# Side-chain swaps in a minibinder against a HutD-family protein

The target was a HutD-family protein from Xanthomonadaceae.

Target sequence: MQLTDLNSQVIRATDYRRERWRNQLGWTREILRLGNPESWALRLSIAEIEQDAAFSAFPGIDRELVLLHGNGMRLRFGDPDSSVSNSDSGARDVGDGNTNGSSRDRSCQLLPPYQRVRFAGEETVTATLLDGPTQDFNLMWRRDTLHTELLHRPLVGTMLFFADPGSAWVVHLLAGQADFGRETDLPPLAAGDTAWLSASTRTRYALDGGGELLAIRVSPL

Starting binder sequence: SDIEEAKKDFDKLLEYLKEMMEITEKLRKSKDKKEKLKYMFEFFKVLKKYLKLDDKAREKFKNNPEVQETLNEIEDILKPIVWEHNLAASQ

Predicted structure:
Amino acid sequence: MQLTDLNSQVIRATDYRRERWRNQLGWTREILRLGNPESWALRLSIAEIEQDAAFSAFPGIDRELVLLHGNGMRLRFGDPDSSVSNSDSGARDVGDGNTNGSSRDRSCQLLPPYQRVRFAGEETVTATLLDGPTQDFNLMWRRDTLHTELLHRPLVGTMLFFADPGSAWVVHLLAGQADFGRETDLPPLAAGDTAWLSASTRTRYALDGGGELLAIRVSPL
Amino acid sequence: SDIEEAKKDFDKLLEYLKEMMEITEKLRKSKDKKEKLKYMFEFFKVLKKYLKLDDKAREKFKNNPEVQETLNEIEDILKPIVWEHNLAASQ
């Protein structure tokens, strides 16, 4: 899979493909998927979480979740039975194998605006909504195939993105409006839209506007 | 030689980068909305001069890979300067 197999484009928020969760507790709005449908390497989506819910596990996948809308949620990571100290060995490896339940009871809150967390797709994760439904940007990538860096940045005037051969940028506009100009033949971004920027030769993309954005660099390992 | 002629362009591009960094420092020190807007406009003007010169240099020396590589190296310095300005302007 080559990142340049997908041409630079803007994906409109109104075009995101919506899919009901199997447990009926939310929706996923898929923005972009790269690779085979059954073994994708990169997936961008917005999770619409309507009730407290457990997340599906994704072996081999790393994730980064950014709160987009709503009043926030608490995420708990790990086995709900956090009394699992590593004292399950009868030999009592007290020096190295024993963990107490509090060290496995990891949690964080995602609060507005745009707080985020990165975690492994294999982790057991439960979300407790703090006050009503949330919408959350969901960056997922196969850890043995891709590297990602996600930044939250203001847009005030001009920002430059350089698409180097083999790498790509994802730009998700959180608020405001922005325009790539006529050279790139890309339509403007409204809040909620996503741009995929890739090129077979080093290409400069100038984005002009105002607001806030997520900037994600995607590169092969 | 192409390299000697291109060196004038390289030096001017680097001058613009230095100018842009200085404007960003003035912006960071500004406490007044009008002063901030002035420096944001000045930065934009210098950026446009940089981009115009860079475009001309890339076309003029389009068949010289060493010049193109040097222009890319200078451009790698430009990106963080623009991102830092954008962050400073948002403060």

All structures were computed, and the effects on binding are estimates from those models that have not been tested experimentally.

## 1. N72H/L78R

N72H/L78R seemed to diminish predicted affinity sharply relative to the starting design, which remained the baseline. In the binder's third helix, Asn72 had rested against target Arg202 and Leu78 against target Leu160. The mutant could not be placed reliably. Arginine at 78 plausibly brought an unwelcome charge to a hydrophobic contact, although the histidine may also have contributed.

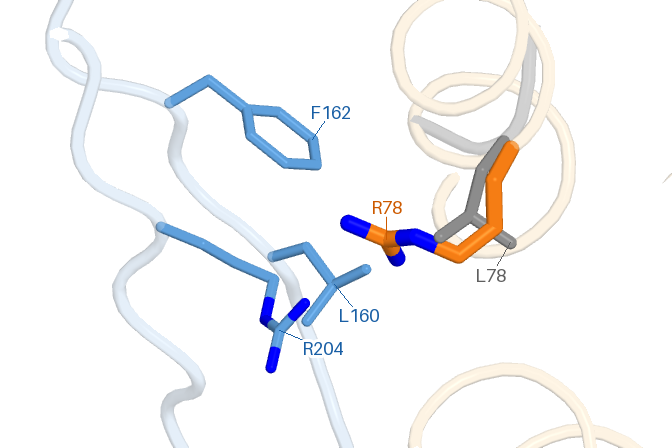
L78R laid onto the earlier pose near target Leu160, Phe162 and Arg204, with the old side chain gray, the new one orange and target residues blue, as in all close-ups. These views use one predicted model apiece and draw its polar contacts as dashes; only those that persist from model to model count as bonds in the text.

## 2. N72D/L87V

N72D/L87V yielded a looser predicted binder than the baseline. Binder Asp72 added a salt bridge to the existing contact with target Arg202, while Val87, near the end of the third helix, still met target Pro154 as leucine had. These contacts did not explain the decline, and an extra salt bridge was evidently no guarantee of improvement.

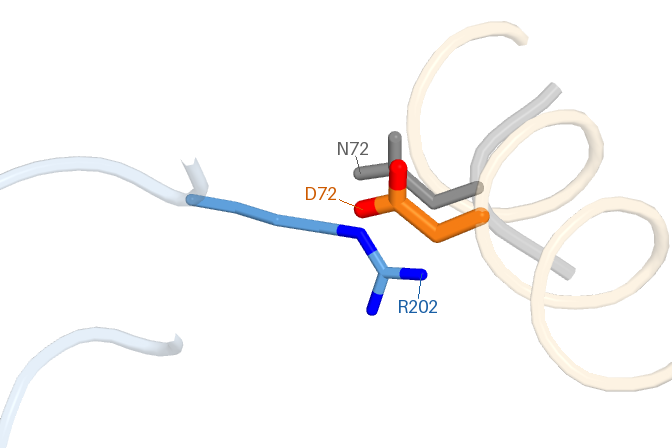
N72D beside target Arg202.

## 3. D54P/N86H

For the D54P/N86H mutant, modeled binding was about the same, and the baseline was retained. Proline in the binder's second helix removed the Asp54 salt bridge to target Arg204, and binder Glu75 also lost its bridge to that arginine. Binder His86 preserved the asparagine's hydrogen bonds to the backbone of target Val156 and Thr158 and extended its packing to Pro154 and Gly157. The broader contact may have offset the lost charge pairs.

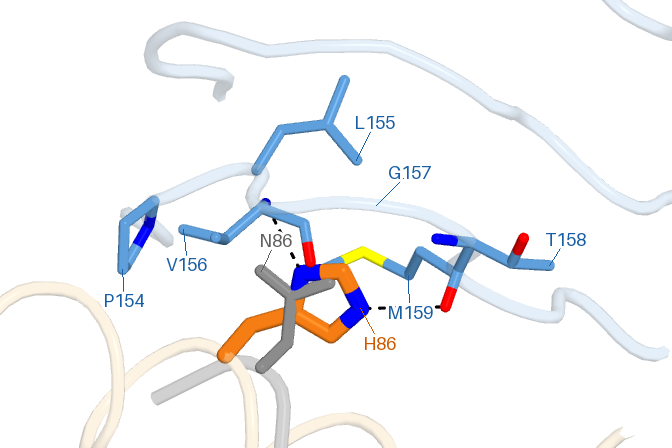
N86H beside the target segment from Pro154 to Met159.

## 4. D55V/E75R

D55V/E75R appeared to weaken modeled affinity greatly, leaving no dependable binding arrangement. In the baseline, binder Asp55 paired with target Arg204, and binder Glu75 bridged Arg202 and Arg204 while lying against Phe162. Removing one negative charge and reversing the other probably turned attraction to these arginines into repulsion.

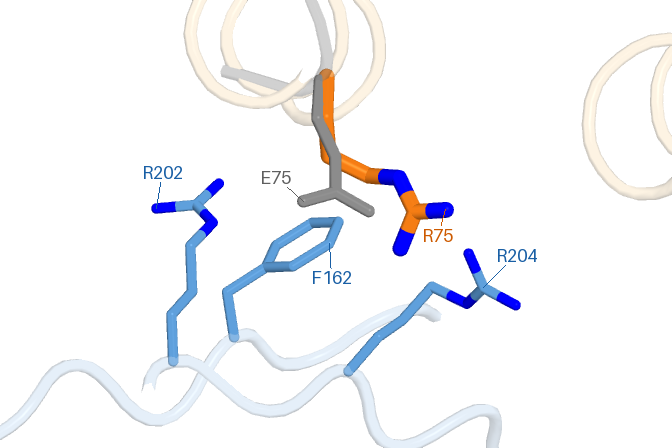
E75R laid onto the earlier pose near target Phe162, Arg202 and Arg204.

## 5. L78I/K79W

L78I/K79W gave a binder predicted to be roughly equivalent to the baseline and was not carried forward. Binder Ile78 kept the contact with target Leu160 and added Phe162. Binder Lys79 had lain against Phe162, close to the like-charged Arg217 of the target; tryptophan instead packed with Phe162 and Trp169 and hydrogen-bonded to the Leu160 backbone. These gains may have been canceled elsewhere, since binder Glu75 lost its bridge to target Arg204 and binder Asn86 its contact with target Leu155.

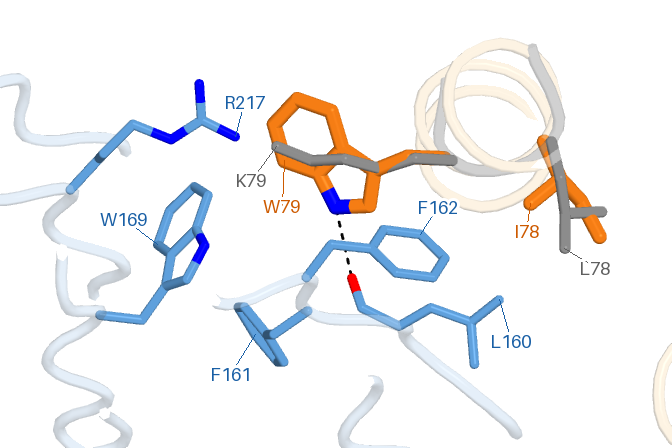
L78I/K79W near target Leu160, Phe162, Trp169 and Arg217.

## 6. E75L/N86V

For the E75L/N86V mutant, predicted binding was far worse, and the position on the target became uncertain. Leucine could not reproduce the salt bridges from binder Glu75 to target Arg202 and Arg204. Nor could valine supply the side-chain hydrogen bonds from binder Asn86 to the target backbone at Val156 and Thr158. The pair thus likely removed polar anchors from two parts of the third helix.

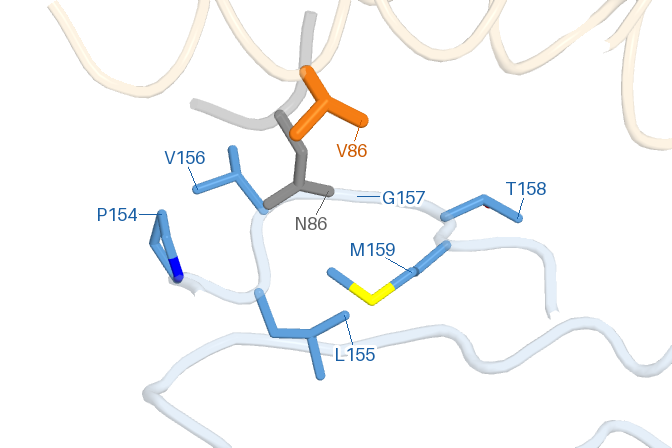
N86V beside target residues Pro154 to Met159.

## 7. E75A/V82P

E75A/V82P seemed to lower computed affinity. Binder Ala75 lacked the glutamate's salt bridges and only grazed target Phe162 and Arg202. Binder Pro82 gave up the valine's packing on target Met159 and Leu160, and may have distorted the helix. The binder shifted, bringing its Phe44 against target Gly157 and Thr158, while its Trp83 lost a hydrogen bond to the target Leu160 backbone.

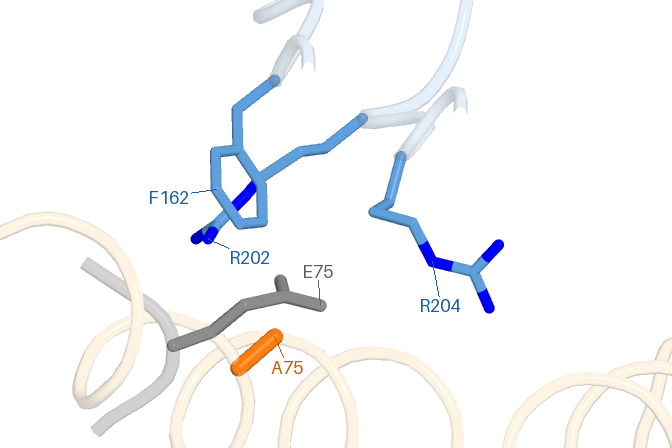
E75A near target Phe162, Arg202 and Arg204.

## 8. E75L/K79Y

E75L/K79Y produced a much looser binder in the predictions. Binder Leu75 still touched target Phe162 but had no charge to offer Arg202 or Arg204. Binder Tyr79 kept the lysine's contact with Phe162 and reached target Trp169. Because another aromatic residue at 79 had been tolerated in mutant 5, loss of the glutamate was the likelier cause.

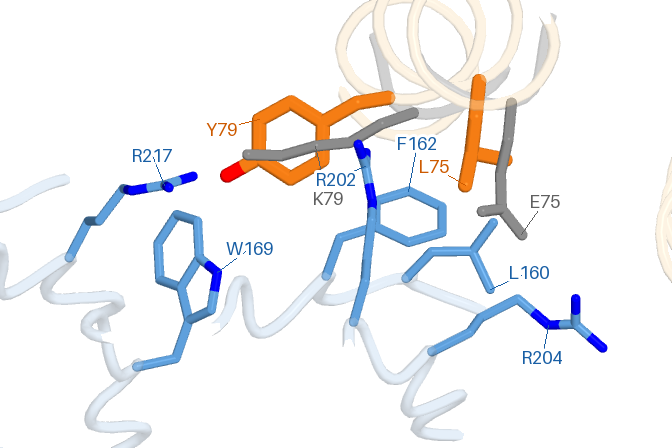
E75L/K79Y near target Phe162, Trp169, Arg202 and Arg204.

## 9. D76I/L87T

For the D76I/L87T mutant, the interface was predicted to bind less well. Binder Ile76 made no lasting target contact, whereas aspartate had paired with target Arg202. Binder Thr87 exchanged the leucine's packing on target Pro154 for a hydrogen bond to Arg153. That bond, and a new one from the binder Trp83 backbone to the same arginine, apparently failed to compensate.

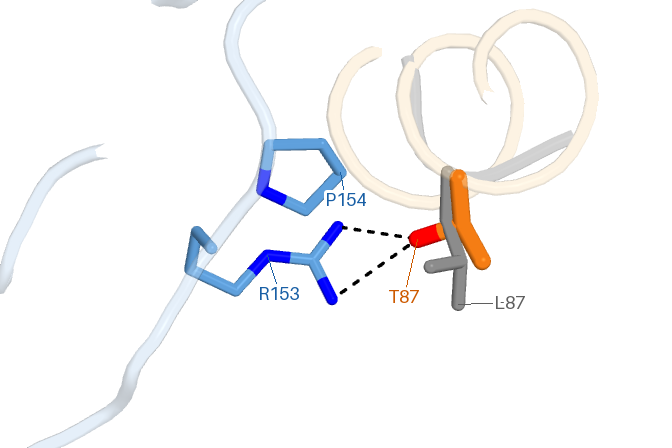
L87T beside target Arg153 and Pro154.

## 10. E75W/L78F

E75W/L78F appeared to reduce predicted affinity severely, and no credible placement emerged. Tryptophan removed the charge with which binder Glu75 engaged target Arg202 and Arg204. Phenylalanine enlarged binder Leu78, which had lain against target Leu160. Crowding was possible, but the result also matched the decline in every earlier mutant lacking Glu75.

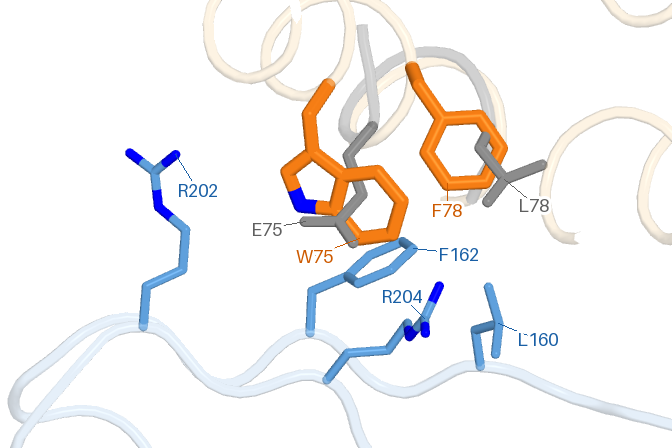
E75W/L78F near target Leu160, Phe162, Arg202 and Arg204.

## 11. L47S/S90L

L47S/S90L yielded a far looser predicted binder with no well-defined position on the target. Leu47, in the binder's second helix, had contacted target Thr158, and Ser90, in its terminal loop, had contacted target Pro154. Serine at 47 may have offered too little nonpolar surface, or leucine at 90 too much bulk; the two effects could not be separated.

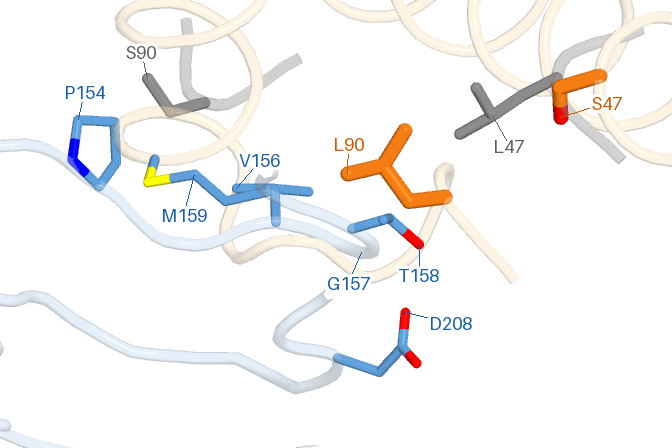
L47S/S90L laid onto the earlier pose near target Pro154, Val156 and Thr158.

## 12. M40I/S90A

For the M40I/S90A mutant, modeled binding improved, and it became the baseline. Met40, in the binder's second helix, had only brushed target Val156, and isoleucine made no persistent target contact. Binder Ala90 met target Pro154 as serine had. Elsewhere, binder Phe44 gained contacts with target Gly157 and Thr158, and binder Leu87 with target Arg153. Alanine may have suited the nonpolar proline ring, but the contacts explained the gain poorly, since Phe44 had made the same ones in weaker mutants.

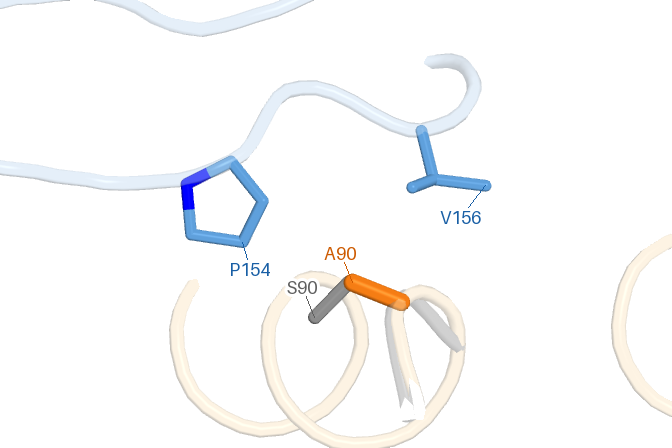
S90A beside target Pro154 and Val156.

## 13. L47F/N86D

L47F/N86D seemed to enhance predicted affinity further and was added to M40I/S90A to form the new baseline. Binder Phe47 retained the contact with target Thr158 and reached Leu160. Binder Asp86 traded the asparagine's hydrogen bonds to the target backbone for a salt bridge with Arg153.

The binder settled into a different position, with its Leu37 against target Pro154 and its Ile40 against Pro154 and Val156. Binder Arg58 no longer sat near the like-charged target Arg202, although binder Asn72 lost a hydrogen bond to that residue. Broader nonpolar packing and the new charge pair plausibly both helped, but neither swap was tested alone.

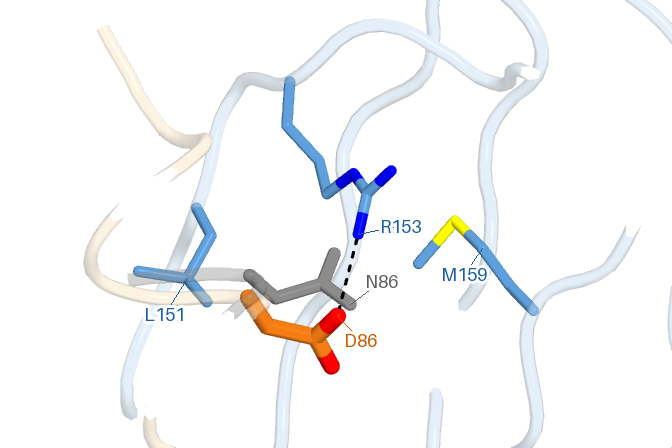
N86D near target Leu151, Arg153 and Met159, with the old binder laid onto the new pose.

## 14. D76E/K79P

D76E/K79P gave a much weaker predicted binder than the new baseline, and its docking was unresolved. Binder Asp76 had paired with target Arg202, while binder Lys79 had by now come to pair with target Asp164 as well as lying against Phe162. Glutamate conserved the charge at 76, so suspicion fell mainly on proline, which removed the lysine and could disrupt the helix.

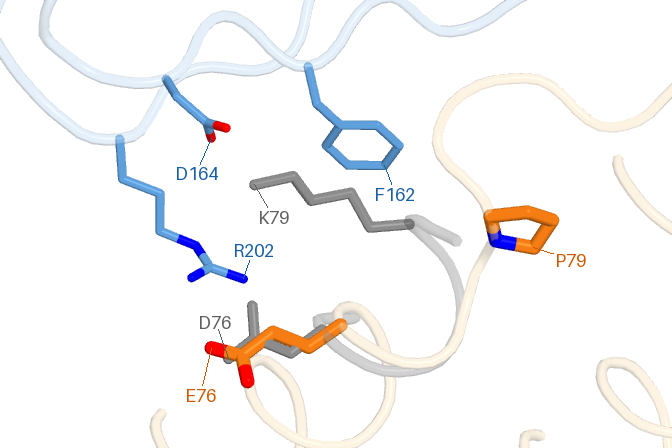
D76E/K79P laid onto the earlier pose near target Phe162, Asp164 and Arg202.

## 15. A89E/A90E

For the A89E/A90E mutant, computed binding was far poorer. Binder Ala89 and Ala90 had fitted against target Arg153 and Leu151, respectively. Glu89 made no stable contact, and Glu90 only skimmed target His152, Arg153 and Pro154. The binder moved, and its Leu37 and Ile40 lost their hold on the target. Long, charged side chains apparently suited this close approach poorly, despite the nearby arginine.

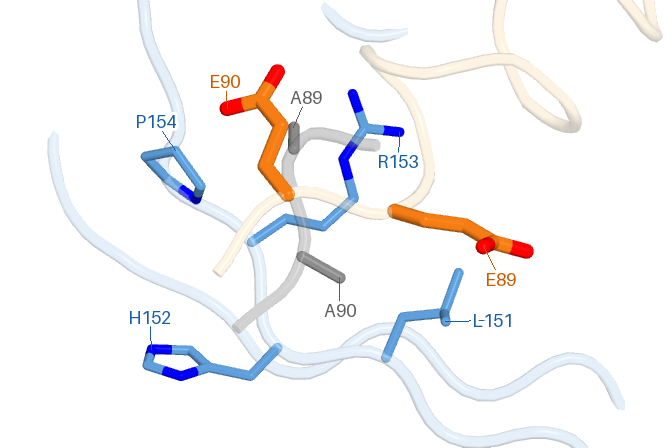
A89E/A90E near target Leu151, His152, Arg153 and Pro154.

## 16. I40R/K79E

I40R/K79E appeared to cut predicted affinity drastically, and the complex could not be modeled with confidence. Arginine put a charge where binder Ile40 had covered the nonpolar target residues Pro154 and Val156. Glutamate reversed the charge of binder Lys79, the partner of target Asp164. Either mismatch could have accounted for the loss.

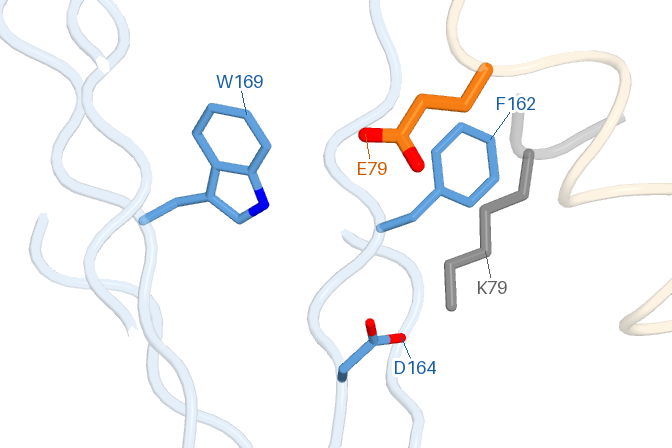
K79E near target Phe162, Asp164 and Trp169.

## 17. L78I/A89V

L78I/A89V yielded a much looser modeled binder. Binder Ile78 lost the leucine's contact with target Phe162, while binder Val89 kept the contact with target Arg153 and added Pro154. Binder Leu37 and Ile40 came away from the target, and binder Asp76 approached the like-charged target Asp164. L78I had been tolerated in mutant 5, so the cause may have been the extra bulk at 89 or a poorer fit of isoleucine in the shifted interface.

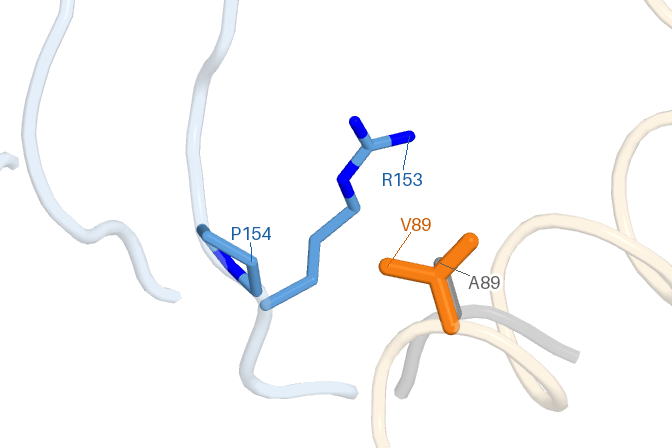
A89V beside target Arg153 and Pro154.

## 18. L51M/D76S

For the L51M/D76S mutant, predicted binding was far worse, with no trustworthy arrangement of the complex. Leu51, in the binder's second helix, had made only glancing contact with target Thr158, Leu160 and Arg204, whereas binder Asp76 had formed a salt bridge with target Arg202. Losing that bridge was the more evident liability, although an effect of methionine could not be excluded.

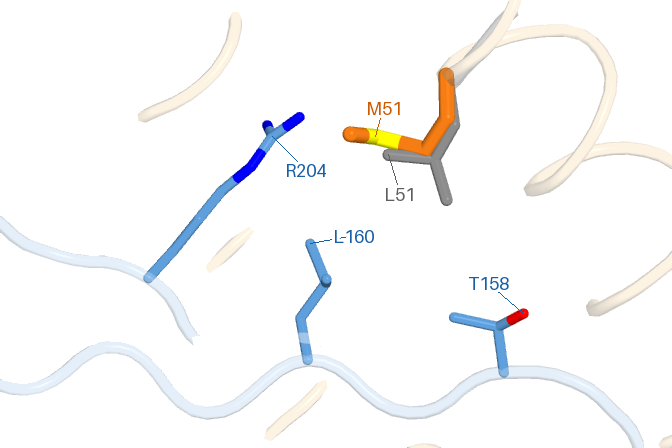
L51M laid onto the earlier pose near target Thr158, Leu160 and Arg204.

## Final design and target preferences

The best design was mutant 13, carrying M40I/L47F/N86D/S90A. It was predicted to bind far better than the starting design, through a confidently modeled interface.

Final binder sequence: SDIEEAKKDFDKLLEYLKEMMEITEKLRKSKDKKEKLKYIFEFFKVFKKYLKLDDKAREKFKNNPEVQETLNEIEDILKPIVWEHDLAAAQ

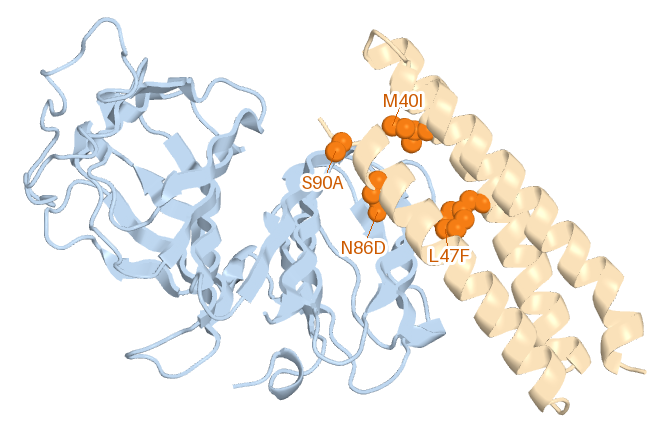
The whole final complex, with the target pale blue, the binder pale orange and the side chains that differ from the start as orange spheres.

The predictions favored a hydrophobic contact surface with matched charges around it, although paired swaps left individual contributions uncertain. Binder Leu37, Ile40, Phe41, Phe44 and Phe47 covered target Pro154, Val156, Gly157, Thr158 and Leu160. Binder Leu78 and Val82 lay against target Phe162, and the large ring of binder Trp83 met target Glu149, Leu151, Trp169 and Arg217.

Target Arg202 and Arg204 called for acidic partners, supplied by binder Asp54, Asp55, Glu75 and Asp76. Every mutant that replaced Glu75 or Asp76 fared worse, whereas Asp54 was lost in a mutant with little net change. In the final arrangement, binder Lys79 complemented target Asp164 and binder Asp86 complemented target Arg153. Near target Leu151 and Arg153, the models favored leucine at binder position 87 and small residues at 89 and 90, followed by Gln91, whose backbone hydrogen-bonded to target Arg116 and His152.

The predictions argued against removing the acids at binder positions 75 and 76, reversing charges in salt bridges, placing arginine on the hydrophobic face, introducing proline into the third helix, or enlarging the residues at 89 and 90.